# Mutating a minibinder against a putative acetyltransferase

The starting design is a 65-residue minibinder with three helices and a short N-terminal loop, set against a putative acetyltransferase from Cyanobacteriota. Every structure and outcome here comes from computation, and none from a binding measurement.

Target sequence: MTDTAAPVMFQRIDSSQHQATAAALAIYEEAFPLSEQIPRSLVEDRIDSGVYELWVGQRGQEVVFMAILYTLRDSDLVLLGYIATHPEARNQGIGSRFFRQVLTALQERDRYLLLEVELPNEADPMTQRRYGFYQRLGALFLQDVRYILPPLSGGEPTEMCLAIAPGYKTPTLAGDRVRQLLCQLFQEVYERPLSDPLLQTCWQDVPETVYLV

Starting design: PMRDSDLDSLMERMDEVLEEIYGDDAAKGNYFADFFFYLRDKDDLDIDEIVEEFRSFLEEKKEKE

Predicted starting complex, target first:
């Protein structure tokens, strides 16, 4: 039962069978292009196994928001994989409130958000705005690291930047750690084989020292 | 990847306020991180209210500088 004056409550969902999951995944499928969508059945399996942290925002019983987080294995980085507010609930601060709460919670645990950020493109001013927003947030970008999101449910690969928010504890990362991070993104997060040619494309030019700028 | 129209709207409006108050100096600080930490316990704000809080936050911060 939904009341537009009621507060939105965030809840972690640990079962694909939960009544809120279907609505949350519908928001997910509407918000992202197929090239960025992990297939629904895999998302459901990963929710059930606990690998994906599904969060929903509900006003009463109405699901109006979803996010998926992934804590990278043996790492202080938590991937913000997906975040989306239902279009009919926009401009109510829902997405921003979740984002702020995650940053605060991670900061308290000495963890950092890993972000996959679209390359700034003058043909899409929102990409430039997001990039600038993360910079002003204090996020640090992995300099000279090429990252290509493989096409997940179809479409074309998407070139992106990697960033760590709201900053990081060291000014650099070892190149070997960054190569491991790329492997984790492909294999742990997106279930792509380590033989994926796109991974090799990203991996082969990682500098010995990666500056966070 | 992030495709949240609500957060996108907030980003646009916060950038506008930051440019208004700091002009060319807008790129020099961690204004969003400081503000988000400041705002962390205020969970009932819509976008208009968040933007007004940001404006006030920046005006106060600039006066202390």

The binder's opening loop lies along a target strand, from Leu80 to Thr85. In its first helix, Asp6 hydrogen-bonds to the target backbone from Asn91 to Gly95, while its second helix rests on target Arg100, Phe133 and Leu137. Each trial mutates the best design so far, called the parent.

1. Is the binder predicted to bind better with S9V and E19S? No, about the same, so the parent stays. Valine cannot keep binder Ser9's hydrogen bond to target Asn91, and binder Glu19 only grazes target Arg136 to begin with. Neither contact seems essential.

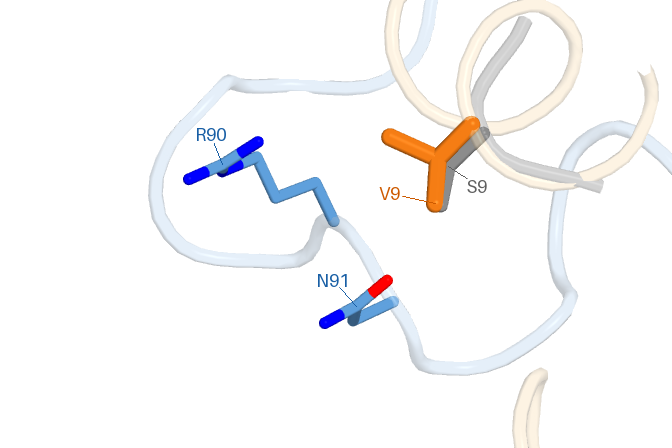
S9V beside target Arg90 and Asn91, with the old side chain gray, the new one orange and target residues blue. The close-ups each come from a single predicted structure, whose polar contacts are dashed; the text follows the consensus of the predictions, so the two can differ.

2. Which is expected to bind more tightly, the parent or the variant with M2V, S9G and F36A? The parent. Binder Met2 and Phe36 both pack against hydrophobic target residues, including Phe99, and smaller side chains probably cover them poorly. Glycine also removes the serine's hydrogen bond. The variant has no reliable placement, and the effects cannot be separated.

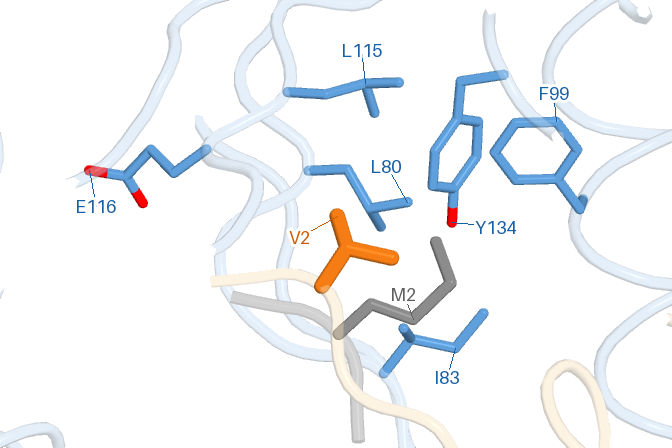
M2V with target Leu80, Ile83, Phe99 and Tyr134.

3. Do M2R, R3F and K42G hurt predicted binding? Yes, they do. A charge replaces the binder's hydrophobic Met2, while phenylalanine cannot make binder Arg3's salt bridges to target Glu36 and Glu118. Binder Lys42 meets target Arg100 through its backbone, which glycine might still do, but the variant's pose is uncertain.

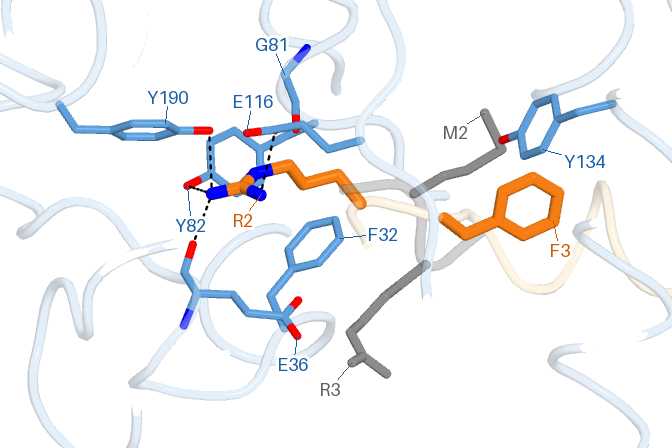
M2R and R3F with target Phe32, Glu36, Tyr82 and Glu116.

4. If the binder carried L7A and D15E, would predicted binding get stronger? No, it would weaken sharply. Alanine trims the leucine lying on target Ser96 and Phe99, and glutamate lengthens the acid paired with target Arg136. No dependable pose emerges, and either mutation could be responsible.

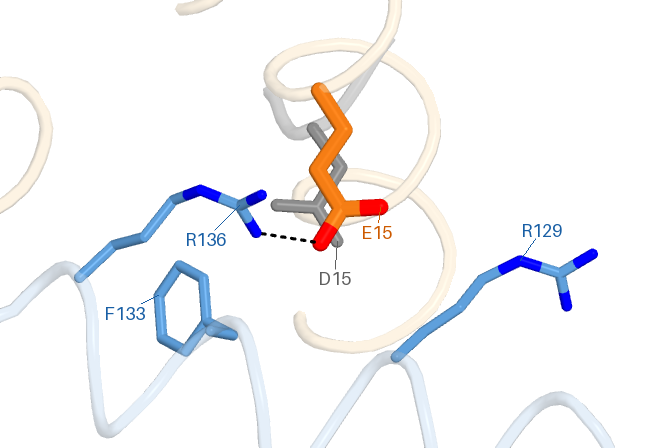
D15E with target Arg129, Phe133 and Arg136.

5. After D6I and L39Y, is the binder expected to bind more or less avidly? Far less avidly. Isoleucine cannot reproduce binder Asp6's hydrogen bonds to the target backbone, and tyrosine adds bulk where binder Leu39 meets target Arg100. Where the variant sits is unclear.

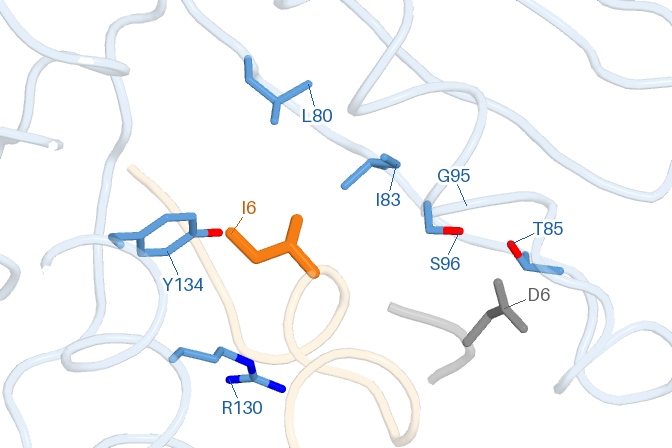
D6I, laid onto the parent's pose, with target Thr85, Gly95 and Ser96.

6. Does modelled binding improve with D15F, D46R and I50R? No, it gets worse. The binder gives up the acid that pairs with target Arg136 and gains arginines near target Gln92 and Arg100. Charge repulsion may contribute, though no trustworthy pose confirms it.

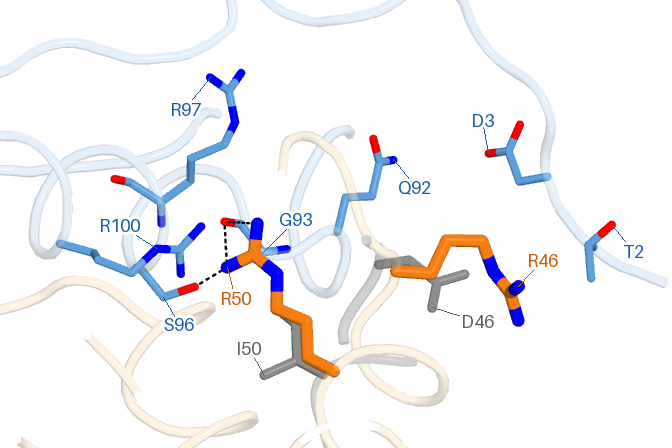
D46R and I50R with target Gln92, Gly93, Arg97 and Arg100.

7. Between the parent and the variant with D6F, E19P and F37R, which has the tighter predicted binding? The parent, by a wide margin. Phenylalanine removes binder Asp6's carboxylate, proline may disrupt the first helix, and arginine replaces a ring that brushes target Gln107. The variant cannot be placed with confidence.

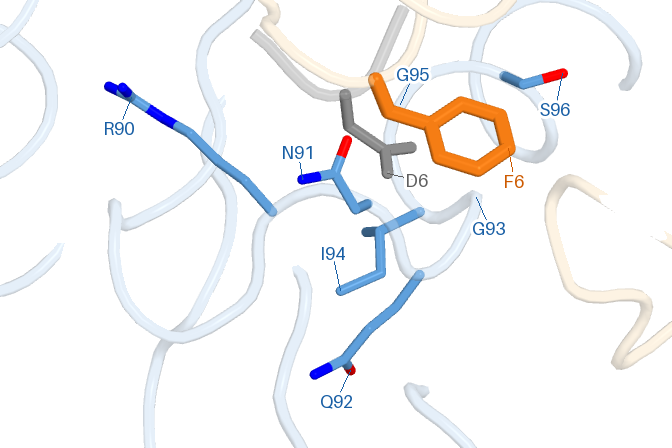
D6F with the target stretch from Arg90 to Ser96.

8. Does D6S hurt computed binding? Yes, it does. The binder no longer settles into a clear pose, and this time a lone mutation is responsible. Serine can hydrogen-bond, but it probably lacks the reach and charge that suit aspartate to the target's backbone amides.

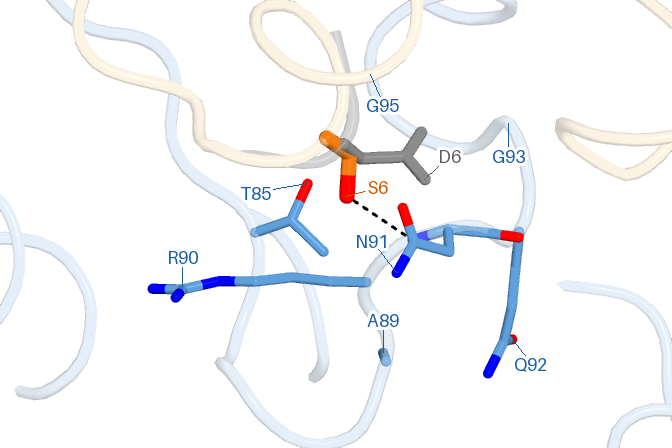
D6S with target Asn91, Gln92, Gly93 and Gly95.

9. Would F37H strengthen predicted binding? No, it would stay about the same, and the parent is kept. Histidine drops a marginal contact with target Gln107, and binder Met2 slips off target Phe99. Both losses appear tolerable.

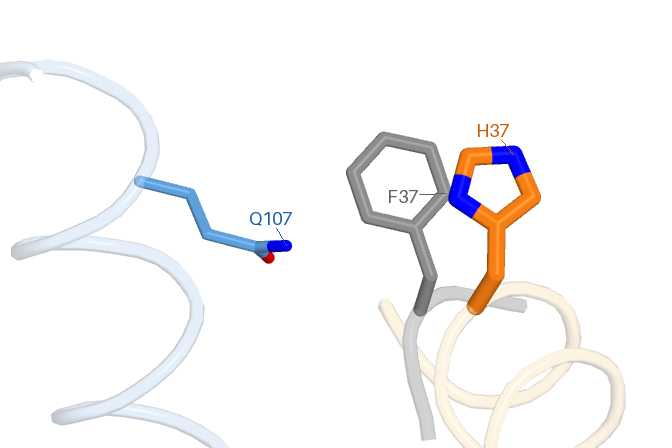
F37H beside target Gln107.

10. After P1M and G29K, does the modelled binder hold on more or less avidly? More avidly, and this becomes the parent. Binder Met1 keeps proline's contacts, reaches target Leu149, and forms backbone hydrogen bonds with target Leu80, Gly81 and Ile83. Removing proline's ring plausibly frees the backbone to pair with that strand. Binder Lys29, like the glycine, only skims target Arg136, so P1M is the likelier cause, though it is not tested alone.

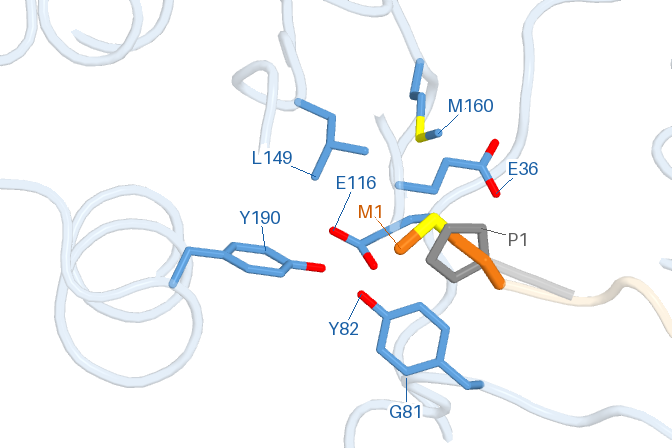
P1M with target Glu36, Tyr82, Leu149 and Met160.

11. Is binding predicted to be better with D6Q, L7Q and F36E? No, far worse. The binder loses Asp6's charge, while its Leu7 and Phe36, both resting on target Phe99, turn polar. That seems a poor match for a hydrophobic patch, and no convincing pose remains.

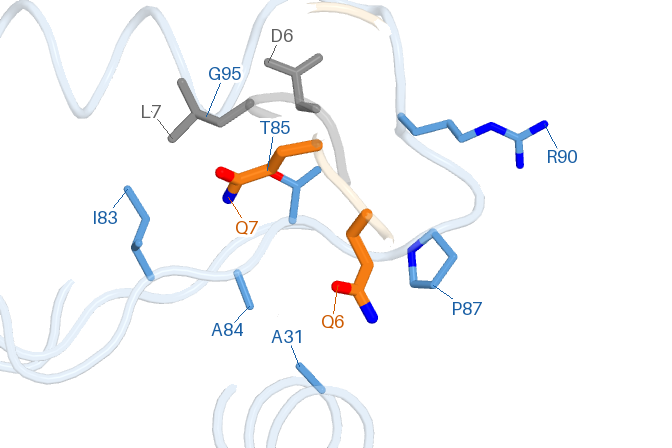
D6Q and L7Q, laid onto the parent's pose, with target Ile83, Thr85, Arg90 and Gly95.

12. Compare the variant carrying R3Y and R40S with the parent: which is computed to bind more tightly? The parent, by far. Binder Tyr3 leans on target Arg130, abandoning the salt bridges to target Glu36 and Glu118, and binder Met1 loses some strand pairing. Binder position 40 stays marginal, which points toward R3Y.

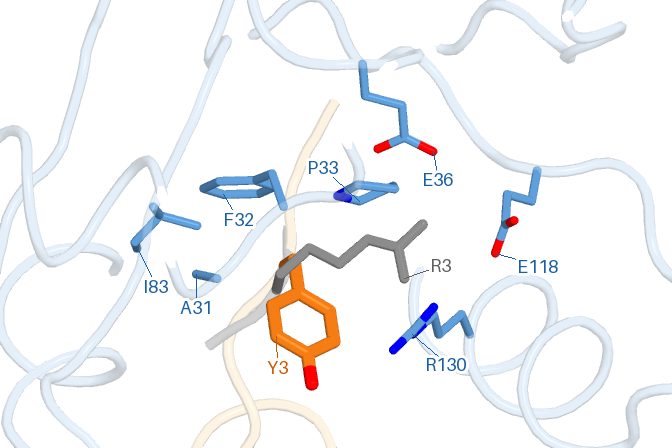
R3Y with target Glu36, Glu118 and Arg130.

13. Does R3L hurt predicted binding? Yes, it does. Leucine packs against target Ile83 but cannot pair with the glutamates, and binder Met1 loses its backbone bonds to target Leu80 and Gly81. Arginine apparently both matches the local charge and helps align the opening loop.

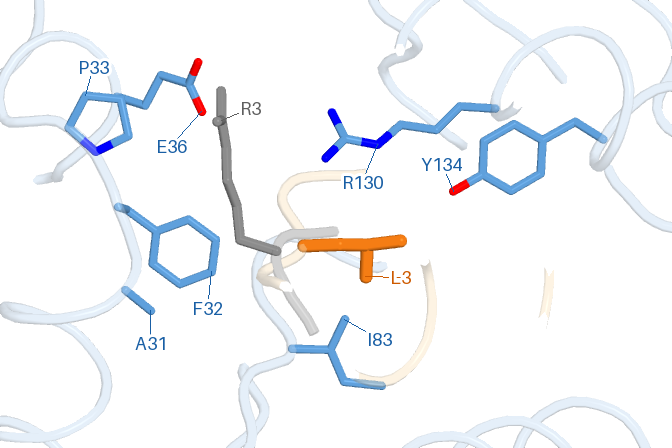
R3L with target Phe32, Glu36 and Ile83.

14. If the binder carried F32Y, would its modelled binding get stronger? Yes, it would, and the mutation is carried forward. The ring still lies against target Phe133, Arg136 and Leu137, and tyrosine adds a hydrogen bond to that arginine. The hydroxyl probably helps by adding a polar contact without sacrificing packing. Binder Asp15 also gains a salt bridge to target Arg129.

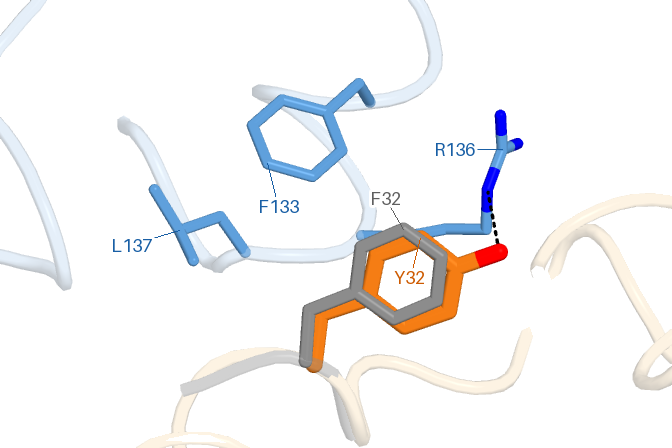
F32Y with target Phe133, Arg136 and Leu137.

15. After Y31V, R40V and I47N, is predicted binding more or less avid? More avid, and all three join the parent. Binder Asn47 keeps isoleucine's contacts and adds hydrogen bonds to target Asn91 and the backbone of target Gly93. The valines preserve existing contacts with target Arg136 and Thr104, and binder Phe37 now also reaches that threonine. An amide plausibly suits the polar target loop, but its contribution is not isolated.

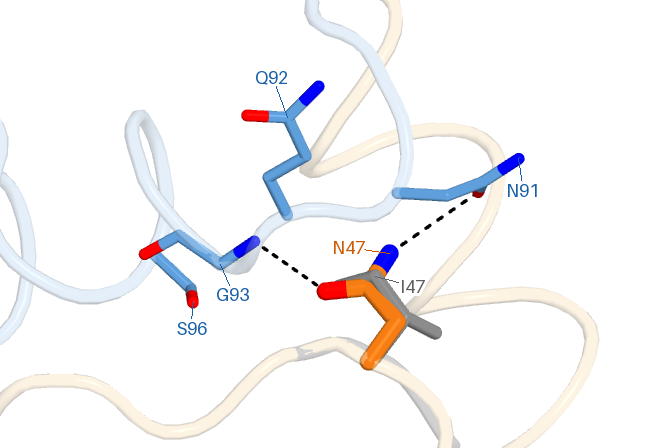
I47N with target Asn91, Gln92 and Gly93.

16. Is the binder expected to bind better with M2R? No, much worse. Arginine leaves methionine's hydrophobic site among target Ile83, Phe99 and Tyr134 to pair with target Glu36 and Glu116, while binder Met1 loses backbone bonds to the strand. The new salt bridges apparently cannot repay that disruption.

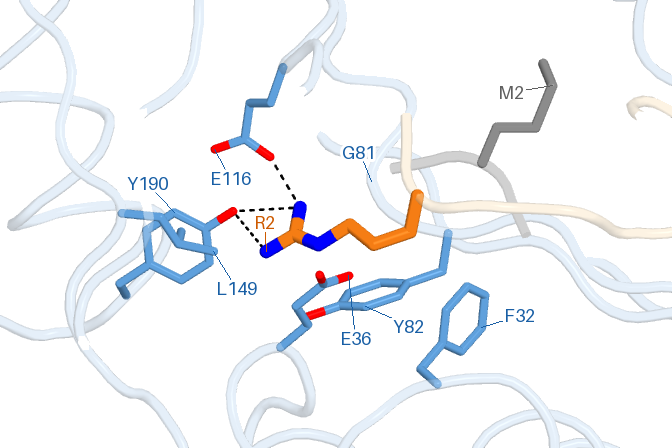
M2R with target Glu36, Tyr82, Glu116 and Tyr190.

17. Which is predicted to bind more tightly, the parent or the variant with E12F, K28L and D46T? The parent, by a long way. Binder Phe12 still meets target Arg129, binder Leu28 hardly reaches the target, and binder Thr46 loosens the contact with target Gln92. Elsewhere, binder Asp6, Leu7 and Phe37 lose contact with target Ser96, Phe99 and Thr104, respectively. These modest shifts do not fully explain so large a drop.

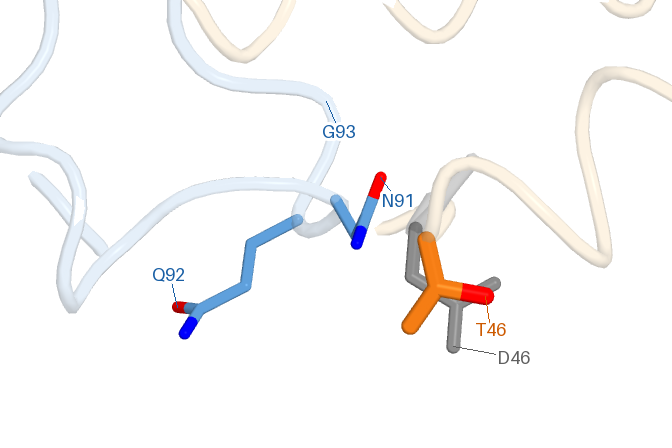
D46T with target Asn91, Gln92 and Gly93.

18. Do D4V, M11F and N30L hurt modelled binding? Yes, they do. Binder Val4 loses aspartate's hydrogen bonds to target Thr85, and binder Leu30 loses asparagine's bond to the backbone of target Gly138. Binder Phe11 keeps target Phe133 but leaves target Arg129 and Arg130. Any of these losses could contribute.

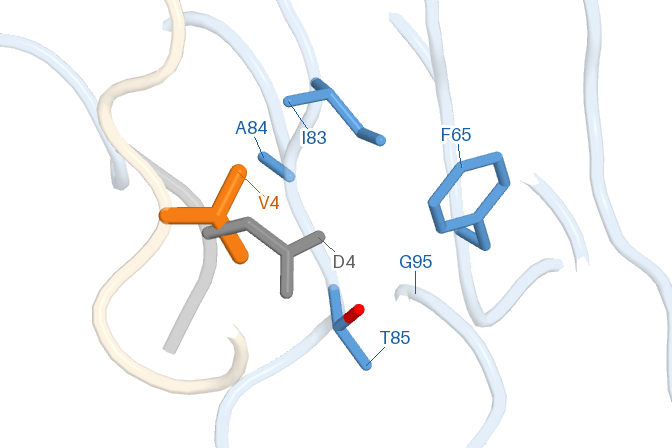
D4V with target Ile83, Ala84 and Thr85.

The best design comes from trial 15 and carries P1M, G29K, Y31V, F32Y, R40V and I47N. It is predicted to bind far better than the start, with a confidently modelled interface.

Final design: MMRDSDLDSLMERMDEVLEEIYGDDAAKKNVYADFFFYLVDKDDLDNDEIVEEFRSFLEEKKEKE

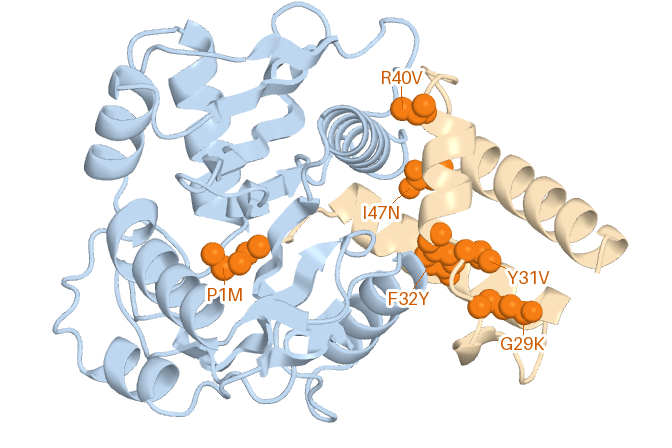
The final complex, with the target pale blue, the binder pale orange and side chains that differ from the start as orange spheres.

Against this target, the predictions favor an opening loop that pairs with the strand around target Ile83. On the binder, that means methionine rather than proline at position 1, a long hydrophobic side chain at 2, and arginine at 3 for target Glu36 and Glu118. Just beyond, they favor aspartate at 6 for the target's backbone amides. Single mutations support the choices at 2, 3 and 6, along with tyrosine at binder position 32 beside target Arg136.

Less directly, the grouped mutations favor keeping binder Leu7 and Phe36 large and hydrophobic against target Phe99, with hydrogen-bonding side chains at binder positions 4 and 47. Binder positions 9 and 19 look more forgiving, though proline is a risk within the helix. The predictions argue against putting arginine at binder position 2, removing the charge at 3 or 6, and adding contacts at the expense of the backbone pairing.